# A nanobody against a Kazal-like domain

Our target was a Kazal-like domain-containing protein. The site centered on strands bearing Met, Ile and Arg side chains, flanked by largely nonpolar loops. Every structure and change in binding described here was computed rather than measured.

The target sequence: MSRAPVAEGGMCGGIAGFQCGEGLSCVMPAGACKTVADASGICRKRPQACTMDYRPVCGCDGKTYGNACSAAGQGVSVAHEGECKAS

The starting nanobody: QVQLQESGGGSVQAGGSLRLSCVASGSISRILIRDWYRQAPGKQRELVAGIDRGGVTQYGDFVKGRFTISRDNAKNTVYLQMDSLKPEDTAVYYCAAVVERSYVGVDLYWGHGTQVTVSS

A model of the two together, with the target as the first chain:
């Protein structure tokens, strides 16, 4: 049986793999993908609009985003502030 | 902006029990999840248990049935009741909180850790 999707503000990820409902993404704490196994996050609406400021972050997917809001719009958690460095 | 203080760690024989406590202070209204993690030497920190504002809980597969997370909102405290302890449970146990920073961002705050040692 599938688990019911998690509503906004609910716990997602973790060992249980809780999945957010439609239109939501699992927002992980910054840097969690680098430091902890099976981190929990919070289901949040994906932002529809972001500031235009260039304050780049490196996503946990290895891509540079122009700011944290833009990464959140794609459902990507932040690994660290600043652009991703070439590996 | 959030401080976490663990207590209740110590040494116990296999089969024994311990109850860990974690008191939160500071910007506690922004706390969204309260977690327990553990870290044994040479291993990555791993999730033991978590509880969100709605009371939804989760547990690591290795602890199913033996540990229970609970909370006392009036005291801003979460507990980890650990029963049927095994030597493999020996680790530093950390209280953690997922805290709202902004609409789109959250931060993870850590306590100082409390040692749990289970001897055979």
């Amino acid at each position: 049986m599938s688990r019911a999707p998690v509503a906004e503000g609910g716990m997602c990820g973790g060992i249980a793999g809780f999945q957010c409902g439609e239109g939501l993404s699992c927002v992980m704490p910054a840097g969690a993908c680098k430091t902890v196994a099976d981190a929990s996050g919070i289901c949040r609406k994906r932002p529809q609009a972001c500031t235009m400021d260039y304050r780049p972050v490196c996503g946990c997917d290895g891509k540079t985003y122009g700011n944290a809001c833009s990464a959140a719009g794609q459902g990507v958690s932040v690994a660290h502030e600043g652009e991703c460095k070439a590996s | 902006q959030v401080q976490l203080q663990e207590s209740g760690g110590g040494s116990v024989q296999a089969g024994g029990s311990l109850r860990l406590s974690c008191v939160a202070s500071g910007s506690i209204s922004r706390i969204l999840i309260r977690d327990w993690y553990r870290q044994a030497p040479g291993k990555q920190r791993e999730l033991v248990a978590g509880i969100d504002r709605g009371g939804v809980t989760q547990y690591g597969d290795f602890v199913k049935g033996r540990f229970t997370i609970s909370r006392d909102n009036a005291k801003n405290t979460v507990y980890l009741q650990m029963d049927s302890l095994k030597p493999e449970d020996t680790a530093v146990y950390y209280c953690a909180a997922v805290v709202e920073r902004s609409y789109v961002g959250v931060d993870l705050y850590w306590g100082h850790g409390t040692q749990v040692t289970v001897s055979s």

Numbering runs sequentially along each chain, without an antibody scheme, and all mutations were in the binder. Initially, its CDR1 lay against target Ile42, CDR2 against Met11 and Phe18, CDR3 against Val27, Pro29 and Arg44, and its framework against Ile15, Val36 and Ala37.

## CDR3 and CDR2, from Arg44 to Phe18

We began with V104F, in CDR3, where the valine only grazed target Val27. Predicted binding was improved, and this became the baseline. Phe104 packed against target Arg44, Pro47 and helical Ala72, probably spanning a surface too distant for valine. Binder Tyr103 also gained hydrogen bonds with target Glu8 and Arg44, although a framework bond to target Ala37 was lost.

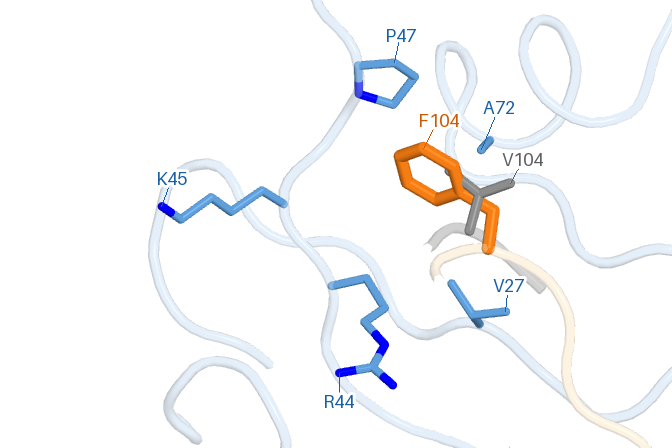
V104F near target Arg44, Pro47 and Ala72, with the old side chain gray, the new one orange and target residues blue. Each close-up shows one of several predicted models, with close polar atoms joined by dashes; the text counts only contacts that most of the models share.

The next round was D52Y/Q58W/Y103E/F104I. Binder Asp52 had hydrogen-bonded to the target's Met11 backbone, and Gln58 to Ser40 and the Ile15 and Ala16 backbones, while Tyr103 and Phe104 flanked target Arg44. The variant was far inferior by the score. No reliable pose emerged, perhaps because both loops lost polar anchors together.

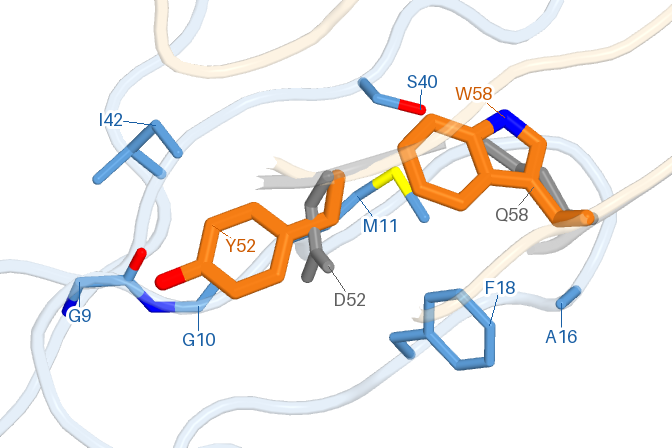
Q58W and D52Y, overlaid on the earlier pose, near target Met11, Phe18 and Ser40.

In I28T/E100D/F104V/D107N, binder Ile28 had no steady contact, Glu100 formed a salt bridge with target Arg44, Phe104 lay beside that arginine, and Asp107 brushed target Pro29 and Ala30. The calculation disfavored this set. Asp100 kept the bridge and Thr28 and Asn107 contributed little contact, but Val104 barely reached the target and Tyr103 released target Glu8. As this reversed the first round, the missing ring was the likeliest cause.

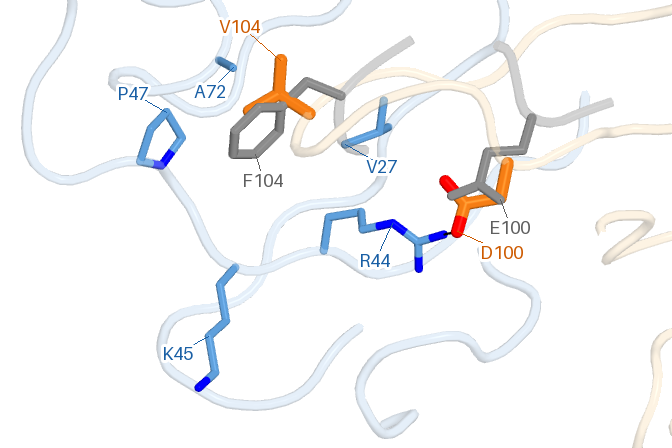
F104V and E100D near target Val27, Arg44 and Pro47.

T57V changed a CDR2 threonine at the fringe of target Met11 and Phe18. Predicted binding was essentially unchanged. Valine stayed equally peripheral, suggesting that the hydroxyl mattered little.

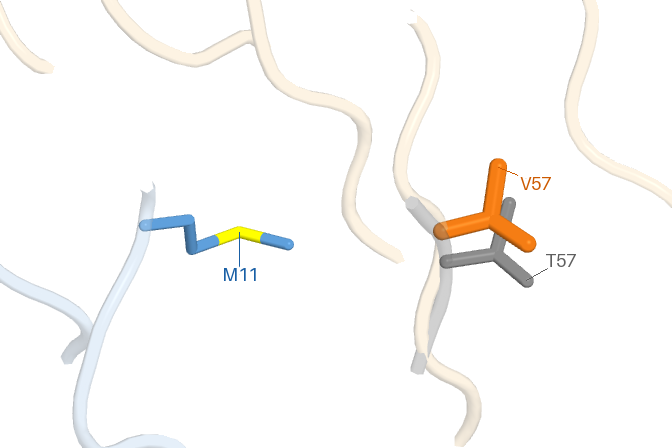
T57V beside target Met11.

E100Q removed the charge from the binder's salt bridge to target Arg44. The result was comparable by the score, and the baseline stayed. Gln100 hydrogen-bonded to the same arginine, so a negative charge appeared dispensable here.

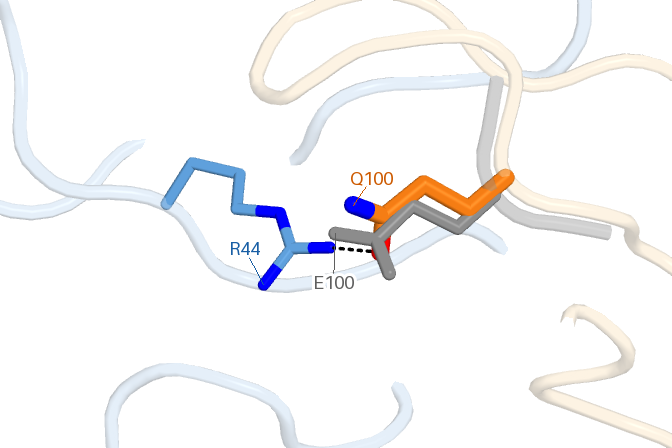
E100Q beside target Arg44.

## The loops around Met11, Pro29 and Arg44

Then came G50N/Y103L/F104M/L108P. Binder Gly50 skimmed target Met11, Tyr103 bonded to target Glu8, Arg44 and Lys45, Phe104 covered target Pro47, and Leu108 rested on target Pro29. Predicted binding was sharply reduced, and the complex could not be placed with confidence. Removing both rings while constraining the backbone with proline may have disrupted CDR3.

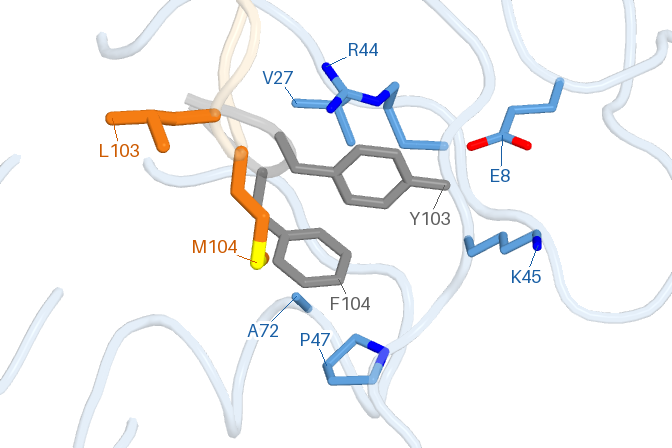
F104M and Y103L near target Glu8, Arg44 and Pro47.

I33H/G50L/Y59G/Y103W replaced CDR1's Ile33, which packed against target Met11, Ser40 and Ile42, along with Gly50 near target Met11, Tyr59 near target Ile15, and the hydrogen-bonding Tyr103. It was strongly disfavored by the calculation and gave no dependable pose. Polar histidine may have suited that largely greasy patch poorly, though any of the mutations could have contributed.

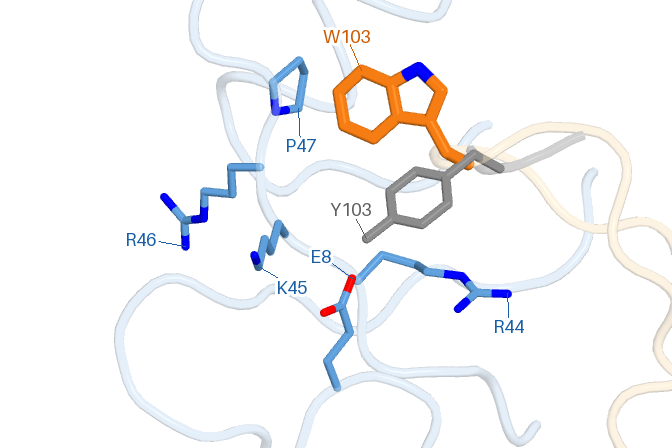
Y103W near target Glu8, Arg44 and Lys45.

With D52K/Q58I/V106E/L108M, both polar CDR2 contacts changed, as did binder Leu108 on target Pro29 and Val106, which lay over target Val27, Met28 and Pro29 and shared a backbone bond with Ala30. This proved far inferior by the score, with the pose unresolved. Isoleucine could not supply glutamine's side-chain hydrogen bonds, and glutamate would have put a charge against a nonpolar surface, both plausible costs.

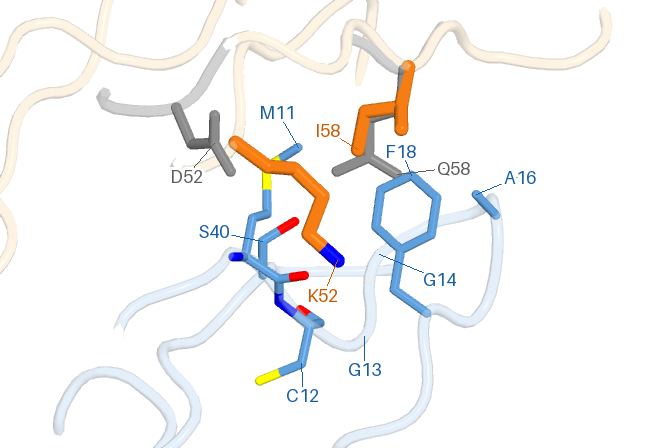
Q58I and D52K, overlaid on the earlier pose, near target Met11, Ala16 and Ser40.

T57L returned to the threonine bordering target Met11 and Phe18. The calculation had no real preference. Leucine made only glancing contact and binder Gln58 slipped off target Gly14, so added bulk seemed to buy nothing.

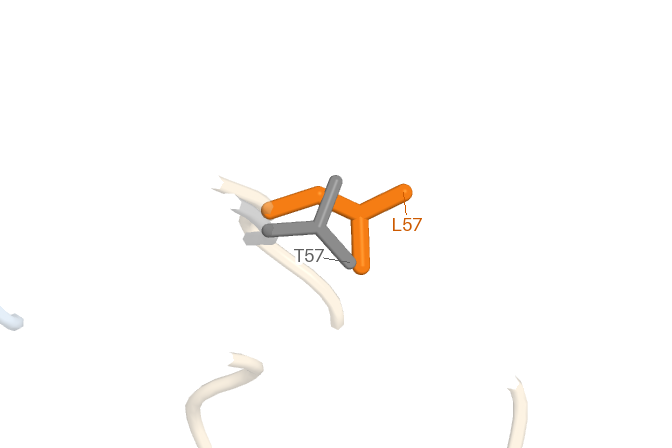
T57L, with no target residue close enough to be drawn.

The following round, I33N/G50M/Q58L/Y103N, altered binder Ile33 and Gly50 around target Met11, plus the hydrogen-bond networks of Gln58 and Tyr103. Predicted binding was greatly reduced. With no trustworthy pose, we could only suspect the exchange of a nonpolar contact for a polar one at 33, and the reverse at 58.

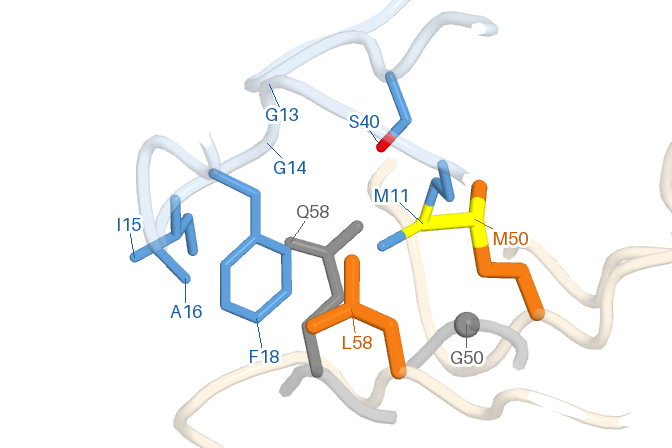
Q58L and G50M near target Met11, Ile15, Phe18 and Ser40.

L32N/I33M/G50K/F104M changed both CDR1 residues touching target Ile42, the glycine near target Met11 and the ring on target Pro47. The calculation heavily disfavored it and found no convincing pose. Lysine may have crowded the space at 50, but Gly50 was never mutated alone.

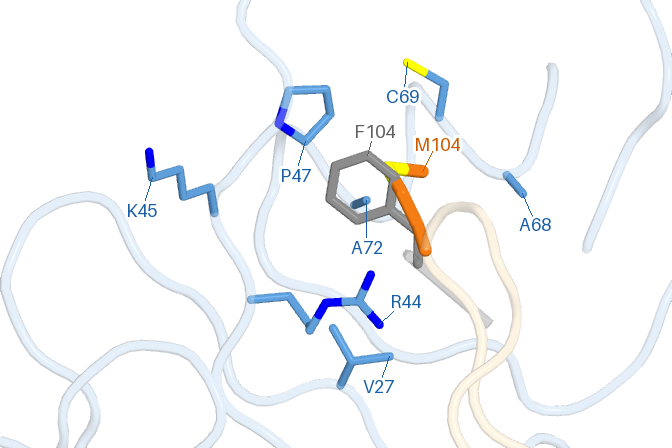
F104M near target Arg44, Pro47 and Ala72.

## The Ile42 strand and the neighboring helix

L32V shortened the CDR1 leucine lying against target Ile42. Predicted binding was about the same. Valine preserved the contact, suggesting that a smaller hydrophobic group sufficed.

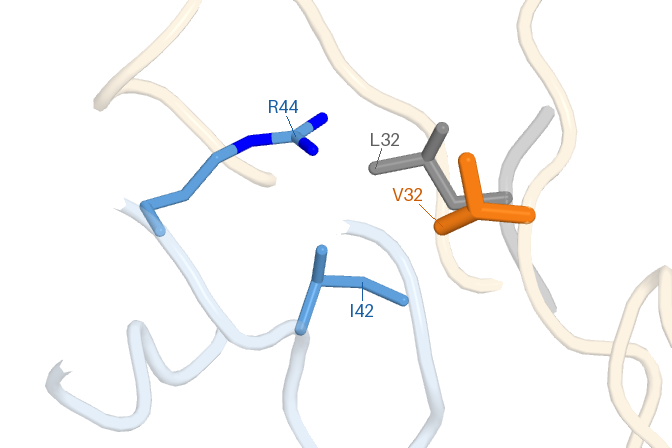
L32V near target Ile42 and Arg44.

F104Y added a hydroxyl to the binder ring resting on target Arg44, Pro47 and Ala72. It was level by the score, so phenylalanine stayed. Tyr104 additionally touched target Ala68 and Cys69 and hydrogen-bonded to the Lys45 backbone. The extra contacts did not explain the tie, although stripping water from the hydroxyl might have offset them.

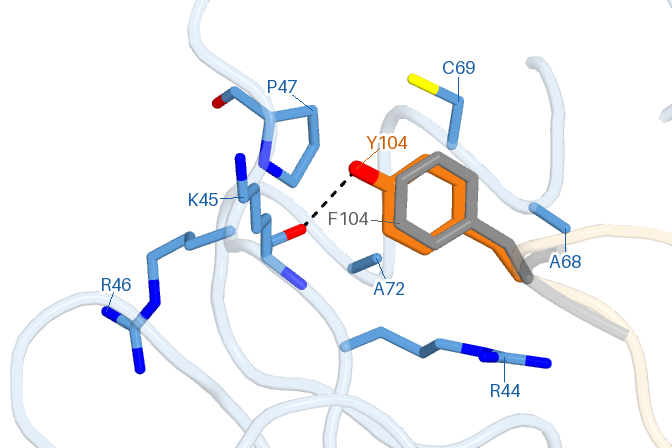
F104Y near target Lys45, Pro47, Ala68 and Cys69.

G105I put a side chain on a CDR3 glycine that had no lasting target contact. Predicted binding was greatly improved, giving a new baseline. Ile105 packed against target Ala68, even as Phe104 loosened from target Arg44 and Val106 from target Val27. Isoleucine probably covered nonpolar helix surface, and may also have stiffened the loop.

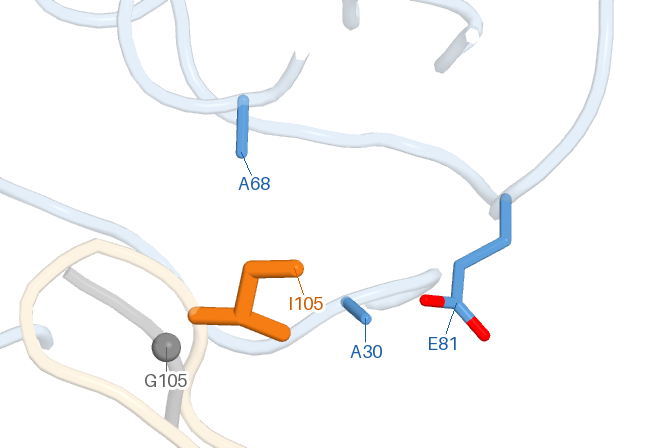
G105I near target Ala30, Ala68 and Glu81.

In Y59G/E100P/V106I/D107N, binder Tyr59 grazed target Ile15, Glu100 bridged to target Arg44, Val106 held target Pro29 and Ala30, and Asp107 skirted that same pair. The calculation favored the set, and all four mutations entered the baseline. Ile106 kept the Ala30 backbone bond and spread across target Val27, Met28, Pro29, Gly41 and Ile42. Pro100 gave up the salt bridge, Gly59 and Asn107 remained marginal, and the framework gained packing on target Val36 and Ala37. Fuller hydrophobic packing at 106 was a reasonable explanation, but was not isolated.

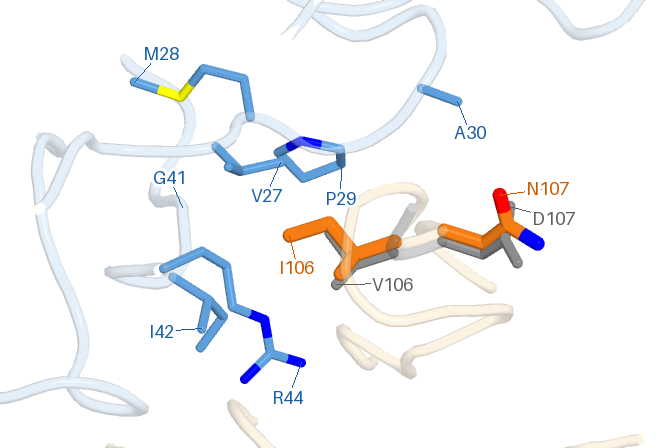
V106I and D107N near target Val27, Pro29, Ala30 and Ile42.

Y103L replaced the binder tyrosine that lay against target Glu8 and Arg44 and hydrogen-bonded with both and with the Lys45 backbone. The variant was inferior by the score and was dropped. Leu103 scarcely touched Arg44, and Phe104 also lost that contact. Tyrosine's ring and hydroxyl probably helped seat this part of CDR3.

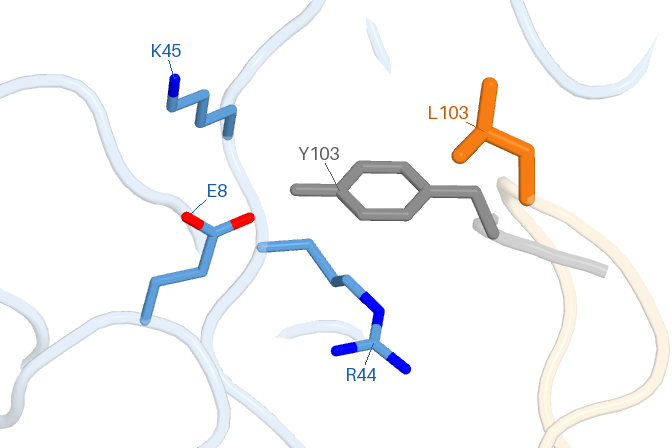
Y103L near target Glu8, Arg44 and Lys45.

## What the target wants

The best design carried Y59G/E100P/V104F/G105I/V106I/D107N. It was far superior to the start by the score, with a confidently modelled interface.

Its sequence: QVQLQESGGGSVQAGGSLRLSCVASGSISRILIRDWYRQAPGKQRELVAGIDRGGVTQGGDFVKGRFTISRDNAKNTVYLQMDSLKPEDTAVYYCAAVVPRSYFIINLYWGHGTQVTVSS

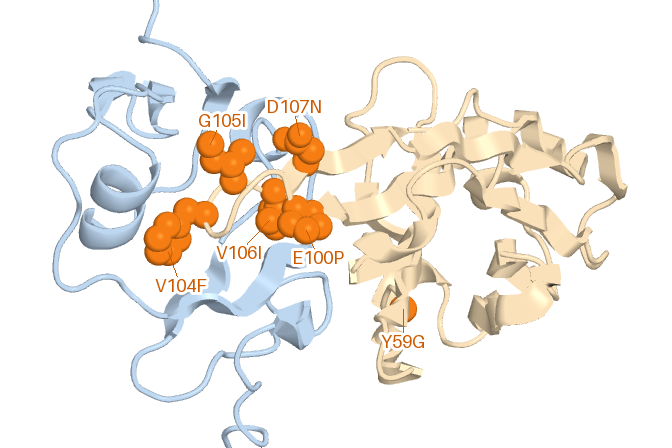
The final complex, with the target pale blue, the binder pale orange and the mutated side chains as orange spheres.

The predictions favored a CDR3 with tyrosine at 103 reaching target Glu8 and Arg44, an aromatic ring at 104 over target Pro47 and Ala72, and isoleucine at 105 on target Ala68. A branched hydrophobic residue at 106 suited the target's Val27–Pro29 patch. Binder Arg101 formed a salt bridge with target Glu81 in the final model, but was never varied. Position 100 needed no charge, and position 57 was indifferent to the replacements tried.

Elsewhere, the favored designs kept hydrophobic residues at 32 and 33 against target Ile42, Asp52 beside target Met11, Gln58 bonding to target Ile15, Ala16 and Ser40, and the framework against target Val36 and Ala37. The calculations argued most directly against small aliphatic replacements for the rings at 103 and 104. More tentatively, because these mutations came only in groups, they warned against enlarging Gly50, replacing Asp52 or Gln58, and putting polar or charged side chains on the nonpolar patches.